# Reshaping an antibody against a Corynebacterium cupin

The surface this antibody covers has two parts: a largely nonpolar patch on the target's strands and, beside it, a loop rich in histidine and charged residues. The target is a cupin type-2 domain-containing protein from Corynebacterium, possibly just one domain of it, and the binder is an antibody Fv.

Target sequence: MSFHDVIAAAPAPVDGDGPAVQRLQTADGVNLIAMRFRAGQSLPDHRAAHPILVQCMEGRVRFSVGDRTETLTPGRVAHLPSMVPHRVDADEDSVFLLSMLT

Starting antibody: VH: QVQLQESGPGLVKPSETLSLTCTVSGGSIIGSSISWIRQPPGKGLEWIGYIEWIGDTSYNPSLKSRVTISVDTSKKQFSLKLSSVTAADTAVYYCARDMLTSLDDDNLIWGQGTMVTVSS VL: QSALTQPASVSGSPGQSITISCTGTSSDFANLEYVSWYQQHPGKAPKFMIYDDSKRPSGVSNRFSGSKSGNTASLTISGLQAEDEADYYCSSWNSNAGIAFGGGTKLTVL

Here is the predicted structure of the unmutated complex.
Amino acid sequence: MSFHDVIAAAPAPVDGDGPAVQRLQTADGVNLIAMRFRAGQSLPDHRAAHPILVQCMEGRVRFSVGDRTETLTPGRVAHLPSMVPHRVDADEDSVFLLSMLT
Amino acid sequence: QVQLQESGPGLVKPSETLSLTCTVSGGSIIGSSISWIRQPPGKGLEWIGYIEWIGDTSYNPSLKSRVTISVDTSKKQFSLKLSSVTAADTAVYYCARDMLTSLDDDNLIWGQGTMVTVSS
Amino acid sequence: QSALTQPASVSGSPGQSITISCTGTSSDFANLEYVSWYQQHPGKAPKFMIYDDSKRPSGVSNRFSGSKSGNTASLTISGLQAEDEADYYCSSWNSNAGIAFGGGTKLTVL
Repeated sequence: MSFHDVIAAAPAPVDGDGPAVQRLQTADGVNLIAMRFRAGQSLPDHRAAHPILVQCMEGRVRFSVGDRTETLTPGRVAHLPSMVPHRVDADEDSVFLLSMLT
Repeated sequence: QVQLQESGPGLVKPSETLSLTCTVSGGSIIGSSISWIRQPPGKGLEWIGYIEWIGDTSYNPSLKSRVTISVDTSKKQFSLKLSSVTAADTAVYYCARDMLTSLDDDNLIWGQGTMVTVSS
Repeated sequence: QSALTQPASVSGSPGQSITISCTGTSSDFANLEYVSWYQQHPGKAPKFMIYDDSKRPSGVSNRFSGSKSGNTASLTISGLQAEDEADYYCSSWNSNAGIAFGGGTKLTVL
């Protein structure tokens, strides 16, 4: 069993276009990665080799797949199959959790 | 503008661990994956494994028991360790930014490669 | 034994078109996905020519085109030039097997 306080464990913010990134764990079936965005930072279009769950733990981000964009705030979860292109844009200072389903 | 450079010892003794580093310069690693590929002299390309920018790996099943790939995101460095080497592991070793995860096709690149010889 | 089979060699004259095939040899590669093609001149690192089955990276001539159907992918080079003489490799990705490379094809321009 592992336990993570994602907001407290998220790394300090960094300068630049993208977020600060911290791997919280690697475990059988799931890898957990926390990201801290300043407002205006983004993850440009990319894809992951595994299915993912994404959540905004604090703040507000836009999650885009093709022409569709969903606002993620606490309480919303998005699931994406492997190899589907996506991007993330932070509207506010935010903490983002990526769960990579391995 | 993005460049990859392999570094590490060119000569490794049998039974020891081959250790190489791939350094990314001139750009971000966000959304990228790096493959390690090798090519024995006069032979074709063999995929060793890849690592996504967030640290997740996939390995060639035939090498998986001997391979570890890792990333240091602050240094933009990717590492390959191949344990228990034999003469069959003699090859040019490449790192490459593959198109598996990155959608920035201006930066589809291979490193120049580094020759590693396994010999007593 | 490569998981993807390519002809050992192909040849053509300047100005002709040629096609290099890449065929999956296992159940993991019965339907090729995310096919890439690479050009390698002697003593040099490989270079991406095609990715995602048919897309060309920036800076790659439109004389190079890729296609795939089922377990077979093809690289077509039109308007052959002397500098096209090189080794060509295909690759494909599968969630079970990871990345596999073809055995390579030597292209000779006569």

Antibody residues are always marked heavy or light, and unmarked residues belong to the target. Numbering is sequential along each chain. Each mutant is built on and compared with the reference, the best design so far. All structures and binding outcomes here are computed, not measured.

## The contacts at R23 and R47

Problem: Heavy G55, in CDR-H2, makes a backbone hydrogen bond to R23. What does heavy G55M do to predicted affinity?

Solution: It leaves it about the same, so the reference stays. Methionine keeps the bond and rests against R23, apparently adding little.

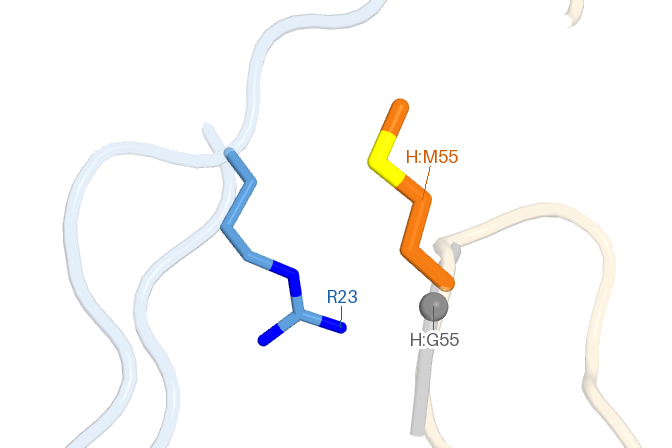
Heavy G55M beside R23, with the old side chain gray, the new one orange and target residues blue. These views use one predicted model apiece and draw its polar contacts as dashes; the text follows the consensus of the predictions, so the two can differ.

Problem: Light Y34, in CDR-L1, lies against R47 and M83. How would you describe the predicted impact of light Y34F on binding?

Solution: Negligible, most likely, and the tyrosine stays. Phenylalanine keeps both contacts, suggesting that the ring matters more than the hydroxyl.

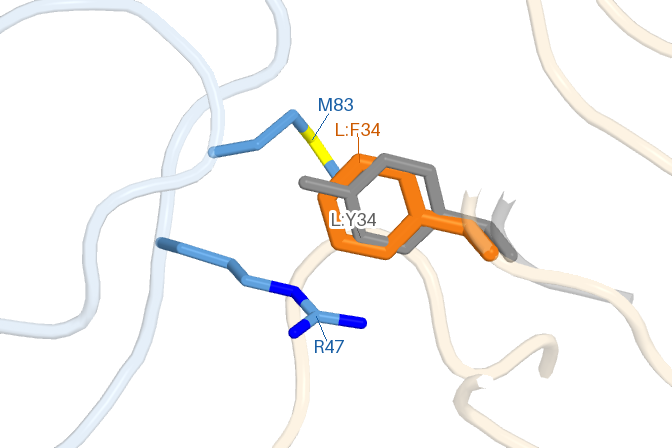
Light Y34F with R47 and M83.

## The strand patch and the neighbouring loop

Problem: Heavy W53 covers V21, M35 and L43. Heavy L100, in CDR-H3, touches M83 and bonds to R47 through its backbone. How does heavy W53F + heavy L100I alter modelled recognition of the target?

Solution: Predicted recognition improves, making this the reference. Phenylalanine keeps V21 and L43, isoleucine preserves the leucine's contacts, and heavy Y50 and heavy E52 let go of A49. The smaller ring may fit the nonpolar patch more comfortably, but either replacement could be responsible.

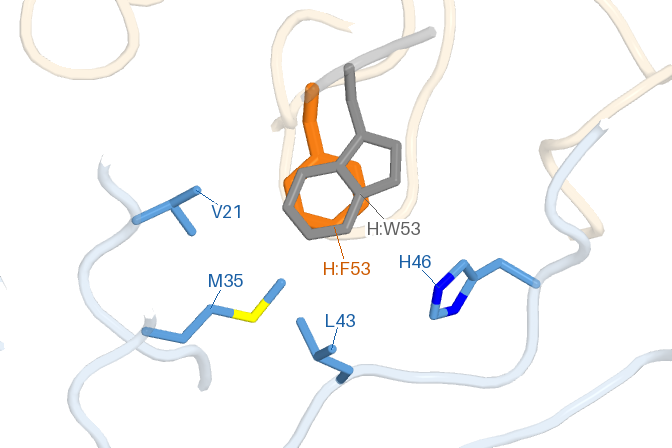
Heavy W53F with V21, M35, L43 and H46.

Problem: Heavy G31, in CDR-H1, only grazes H46, while heavy E52 brushes A48, A49 and M100. Is heavy G31A + heavy E52D predicted to be beneficial, detrimental or neutral?

Solution: Beneficial, and both replacements join the reference. Alanine's methyl sits against P44 and H46. The aspartate makes no lasting target contact, but nearby heavy D56 gains a hydrogen bond to H50. Filling a small gap and shortening an underused side chain could each help.

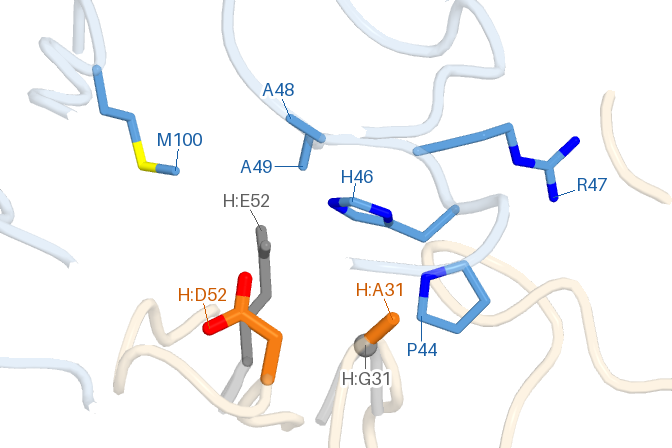
Heavy G31A + heavy E52D with P44, H46, R47, A48, A49 and M100.

Problem: In this reference, heavy F53 reaches V21, M35 and L43, and heavy L103 lies along D45, H46, R47 and P85. What does heavy F53L + heavy L103F do to predicted affinity?

Solution: It lowers it sharply, and the reference stands. Heavy F103 keeps the same partners, but heavy L53 leaves the patch for H46. Heavy A31 also loses P44 and H46, and heavy I54 loses V21. Removing the ring at heavy 53 is the likelier culprit, though the pair is not separated.

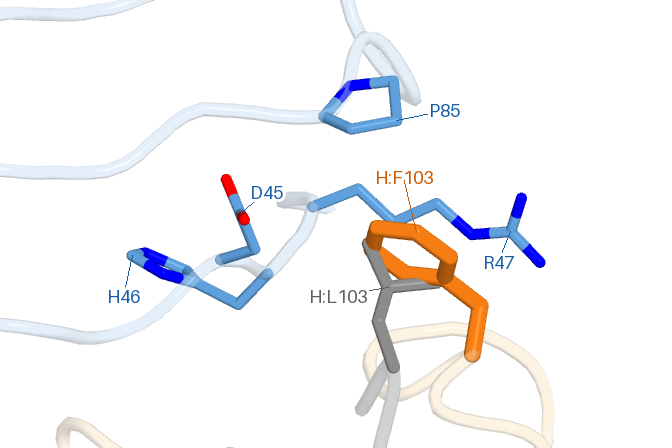
Heavy L103F with D45, H46, R47 and P85.

## Polar contacts and the rim

Problem: Heavy I30 touches G18, and light D52, in CDR-L2, forms a salt bridge with R47. What is the expected impact of heavy I30V + light D52Q on binding?

Solution: Negative, most likely, so neither is kept. Valine holds G18 and adds L43, but glutamine hardly meets R47, and heavy M99 loses its backbone bond to that arginine. The missing negative charge is a plausible cause.

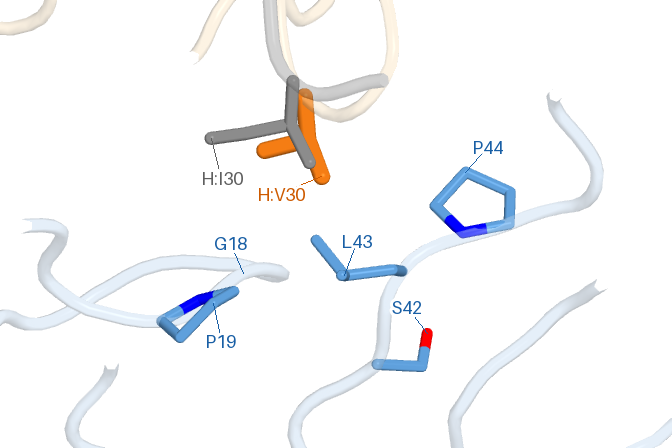
Heavy I30V with G18, P19, S42, L43 and P44.

Problem: Heavy D56 hydrogen-bonds to H50 and leans on M100. Heavy I100 holds M83 and has a backbone bond to R47. How does heavy D56Q + heavy I100N alter modelled recognition?

Solution: Predicted recognition worsens, and the mutant is dropped. Glutamine keeps M100 but loses H50, while asparagine only skims R47 and M83. A polar amide probably suits the methionine surface poorly, though either loss could matter.

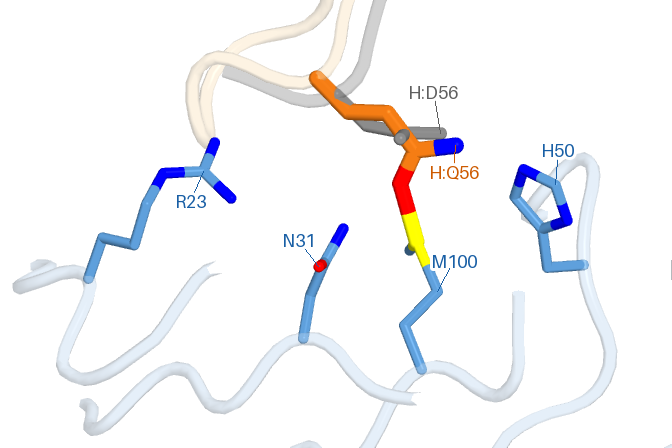
Heavy D56Q with R23, N31, H50 and M100.

Problem: Heavy A31 sits against P44 and H46, and heavy F53 against V21, M35 and L43. Which label does the prediction give heavy A31L + heavy F53P: beneficial, detrimental or neutral?

Solution: Strongly detrimental, so the reference holds. Leucine touches L43 and H46, proline finds no stable partner, and heavy I30 loses G18. Proline cannot cover the patch as an aromatic ring does and may distort CDR-H2. The leucine's share of the damage is unknown.

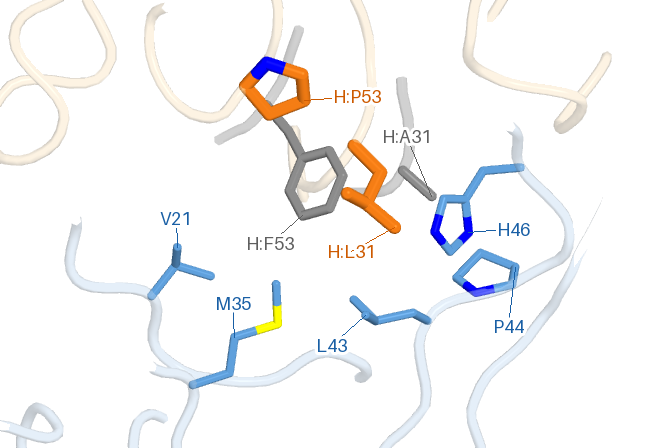
Heavy A31L + heavy F53P with V21, M35, L43, P44 and H46.

## Around R47 and M83

Problem: Heavy T101 rests on R47 and pairs with it backbone to backbone, while light D52 supplies the salt bridge. What does heavy T101Y + light D52Y do to predicted affinity?

Solution: It lowers it, and neither replacement stays. Heavy Y101 keeps the pairing and adds A49 and M83, but light Y52 offers R47 only a hydrogen bond. The backbone bonds from heavy G55 to R23 and heavy M99 to R47 disappear, as does heavy I100's contact with M83. The added bulk seemingly cannot offset these losses.

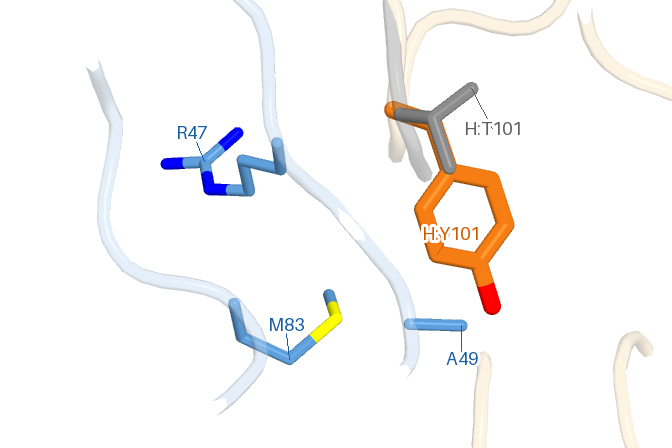
Heavy T101Y with R47, A49 and M83.

Problem: Heavy I30 touches G18, and heavy T101 has its backbone pairing with R47. How would you describe the predicted impact of heavy I30T + heavy T101E?

Solution: Very negative, most likely, leaving the reference in place. Heavy T30 trades G18 for L43. Glutamate lies against R47 without a salt bridge, and both heavy 101 and heavy M99 lose their backbone bonds to it. Backbone geometry may matter more here than an extra opposite charge.

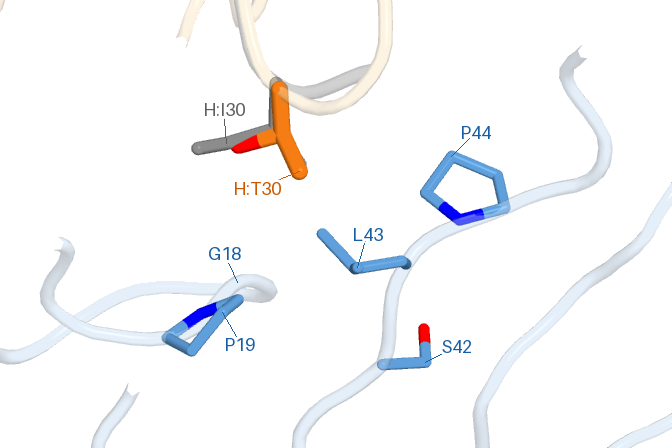
Heavy I30T with G18, P19, S42, L43 and P44.

Problem: Light Y34 still lies against R47 and M83. How does light Y34F alter modelled recognition in the current reference?

Solution: Predicted recognition is essentially unchanged, and tyrosine is retained. Both contacts survive, so the hydroxyl again looks dispensable.

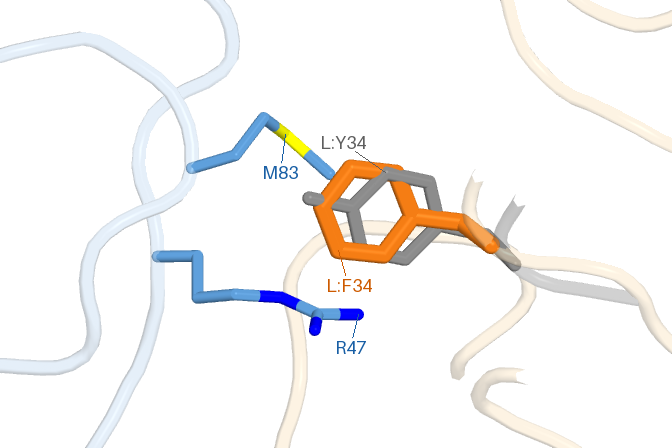
Light Y34F with R47 and M83.

## CDR-H2 against the strands

Problem: Heavy I54 touches V21 and I33 and makes a backbone bond to R23. Is heavy I54T predicted to be beneficial, detrimental or neutral?

Solution: Beneficial, and it becomes the reference. Threonine keeps only I33, and heavy I30 loses G18, so the contacts do not explain the gain. A smaller branched side chain may simply fit more easily.

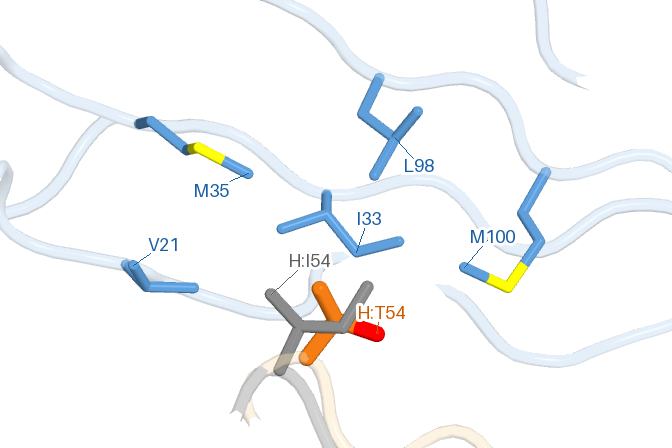
Heavy I54T with V21, I33, M35, L98 and M100.

Problem: Heavy D52 makes only glancing contact with M100. What does heavy D52R do to predicted affinity?

Solution: It lowers it greatly, so aspartate stays. Arginine reaches A48 and M100, but heavy D56 loses its bond to H50. A long, positive side chain probably disturbs that polar arrangement.

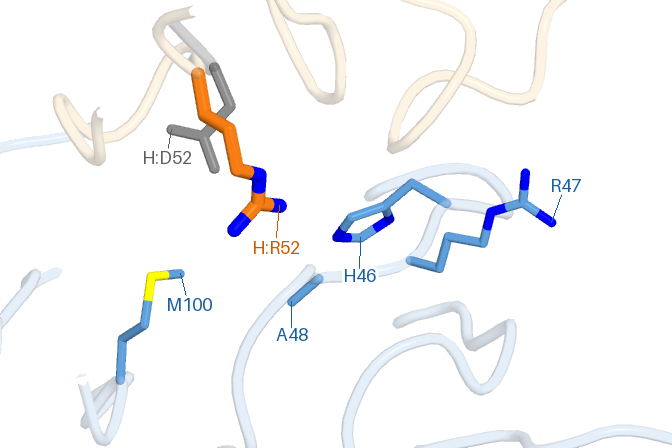
Heavy D52R with H46, R47, A48 and M100.

Problem: Heavy G55 bonds to R23 through its backbone, as heavy T101 does to R47, which it also leans on. What is the expected impact of heavy G55Y + heavy T101E on binding?

Solution: Negative, most likely, and the reference is unchanged. Tyrosine keeps the R23 bond and rests on that residue, while heavy F53 gains H46. Glutamate still touches R47, but the backbone bonds from heavy 101 and heavy M99 vanish again. That repeated loss makes glutamate the stronger suspect.

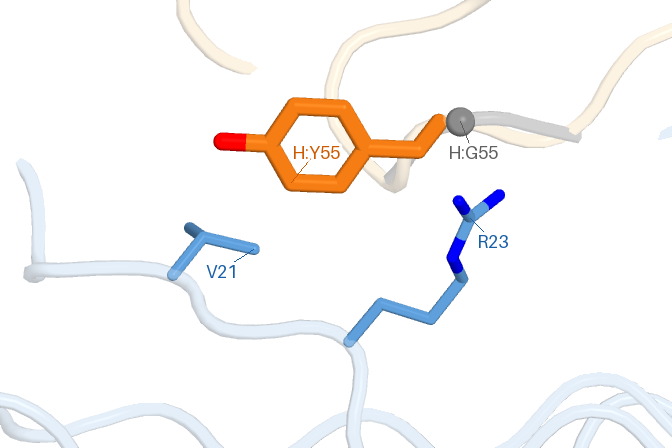
Heavy G55Y with V21 and R23.

Problem: Heavy T54 touches I33, and heavy G55 bonds to R23. How does heavy T54D + heavy G55R alter modelled recognition?

Solution: Predicted recognition worsens severely, and the mutant is set aside. Aspartate moves against M35 and L98, while heavy F53 loses M35. Arginine keeps the backbone bond and lies against V21 and R23. Placing an acid among nonpolar residues and an arginine beside another could both be costly.

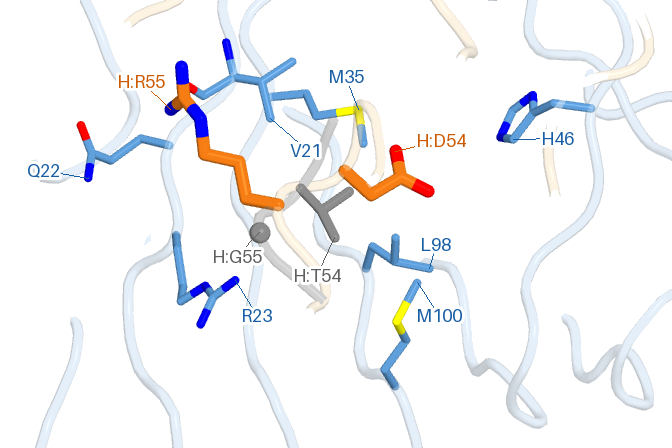
Heavy T54D + heavy G55R with V21, Q22, R23, M35, H46, L98 and M100.

## The whole interface

The best design carries heavy G31A + heavy E52D + heavy W53F + heavy I54T + heavy L100I, with the light chain unchanged. It is predicted to bind far better than the starting antibody, and its interface is modelled with confidence.

Final antibody: VH: QVQLQESGPGLVKPSETLSLTCTVSGGSIIASSISWIRQPPGKGLEWIGYIDFTGDTSYNPSLKSRVTISVDTSKKQFSLKLSSVTAADTAVYYCARDMITSLDDDNLIWGQGTMVTVSS VL: QSALTQPASVSGSPGQSITISCTGTSSDFANLEYVSWYQQHPGKAPKFMIYDDSKRPSGVSNRFSGSKSGNTASLTISGLQAEDEADYYCSSWNSNAGIAFGGGTKLTVL

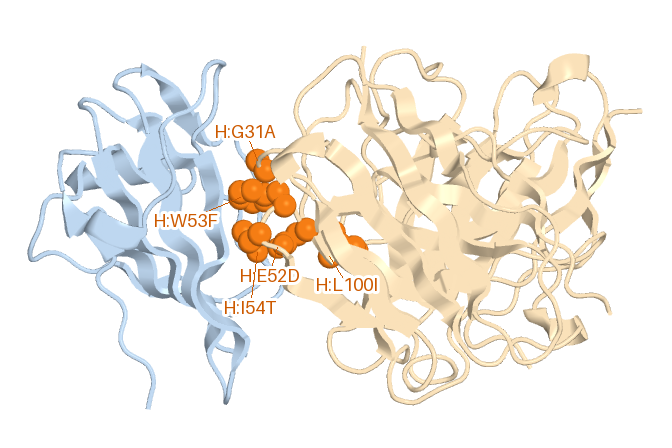
The final complex, with the target pale blue, the antibody pale orange and side chains that differ from the start as orange spheres.

On the strand patch, the predictions favor an aromatic ring at heavy 53, phenylalanine in the best design, covering V21, M35 and L43. They favor a compact, uncharged threonine at heavy 54 against I33. Around the rim, heavy A31 fits against P44 and H46, heavy I30 meets L43, and heavy D56 bonds to H50. Heavy 55 supplies a backbone bond to R23, for which glycine is enough.

On the loop, the predictions favor surrounding R47 with backbone bonds from heavy M99, heavy I100 and heavy T101, plus a salt bridge from light D52. Nonpolar surfaces complete the site: heavy L103 lies along the loop and P85, while heavy I100, light W93 and either tyrosine or phenylalanine at light 34 cover M83.

The clearest thing to avoid is arginine at heavy 52, where the best design has a short acid. With less certainty, because these come from paired replacements, the predictions also disfavor losing the ring at heavy 53, neutralizing light D52, putting glutamate at heavy 101, adding charges at heavy 54 and heavy 55, and placing amides at heavy 56 and heavy 100.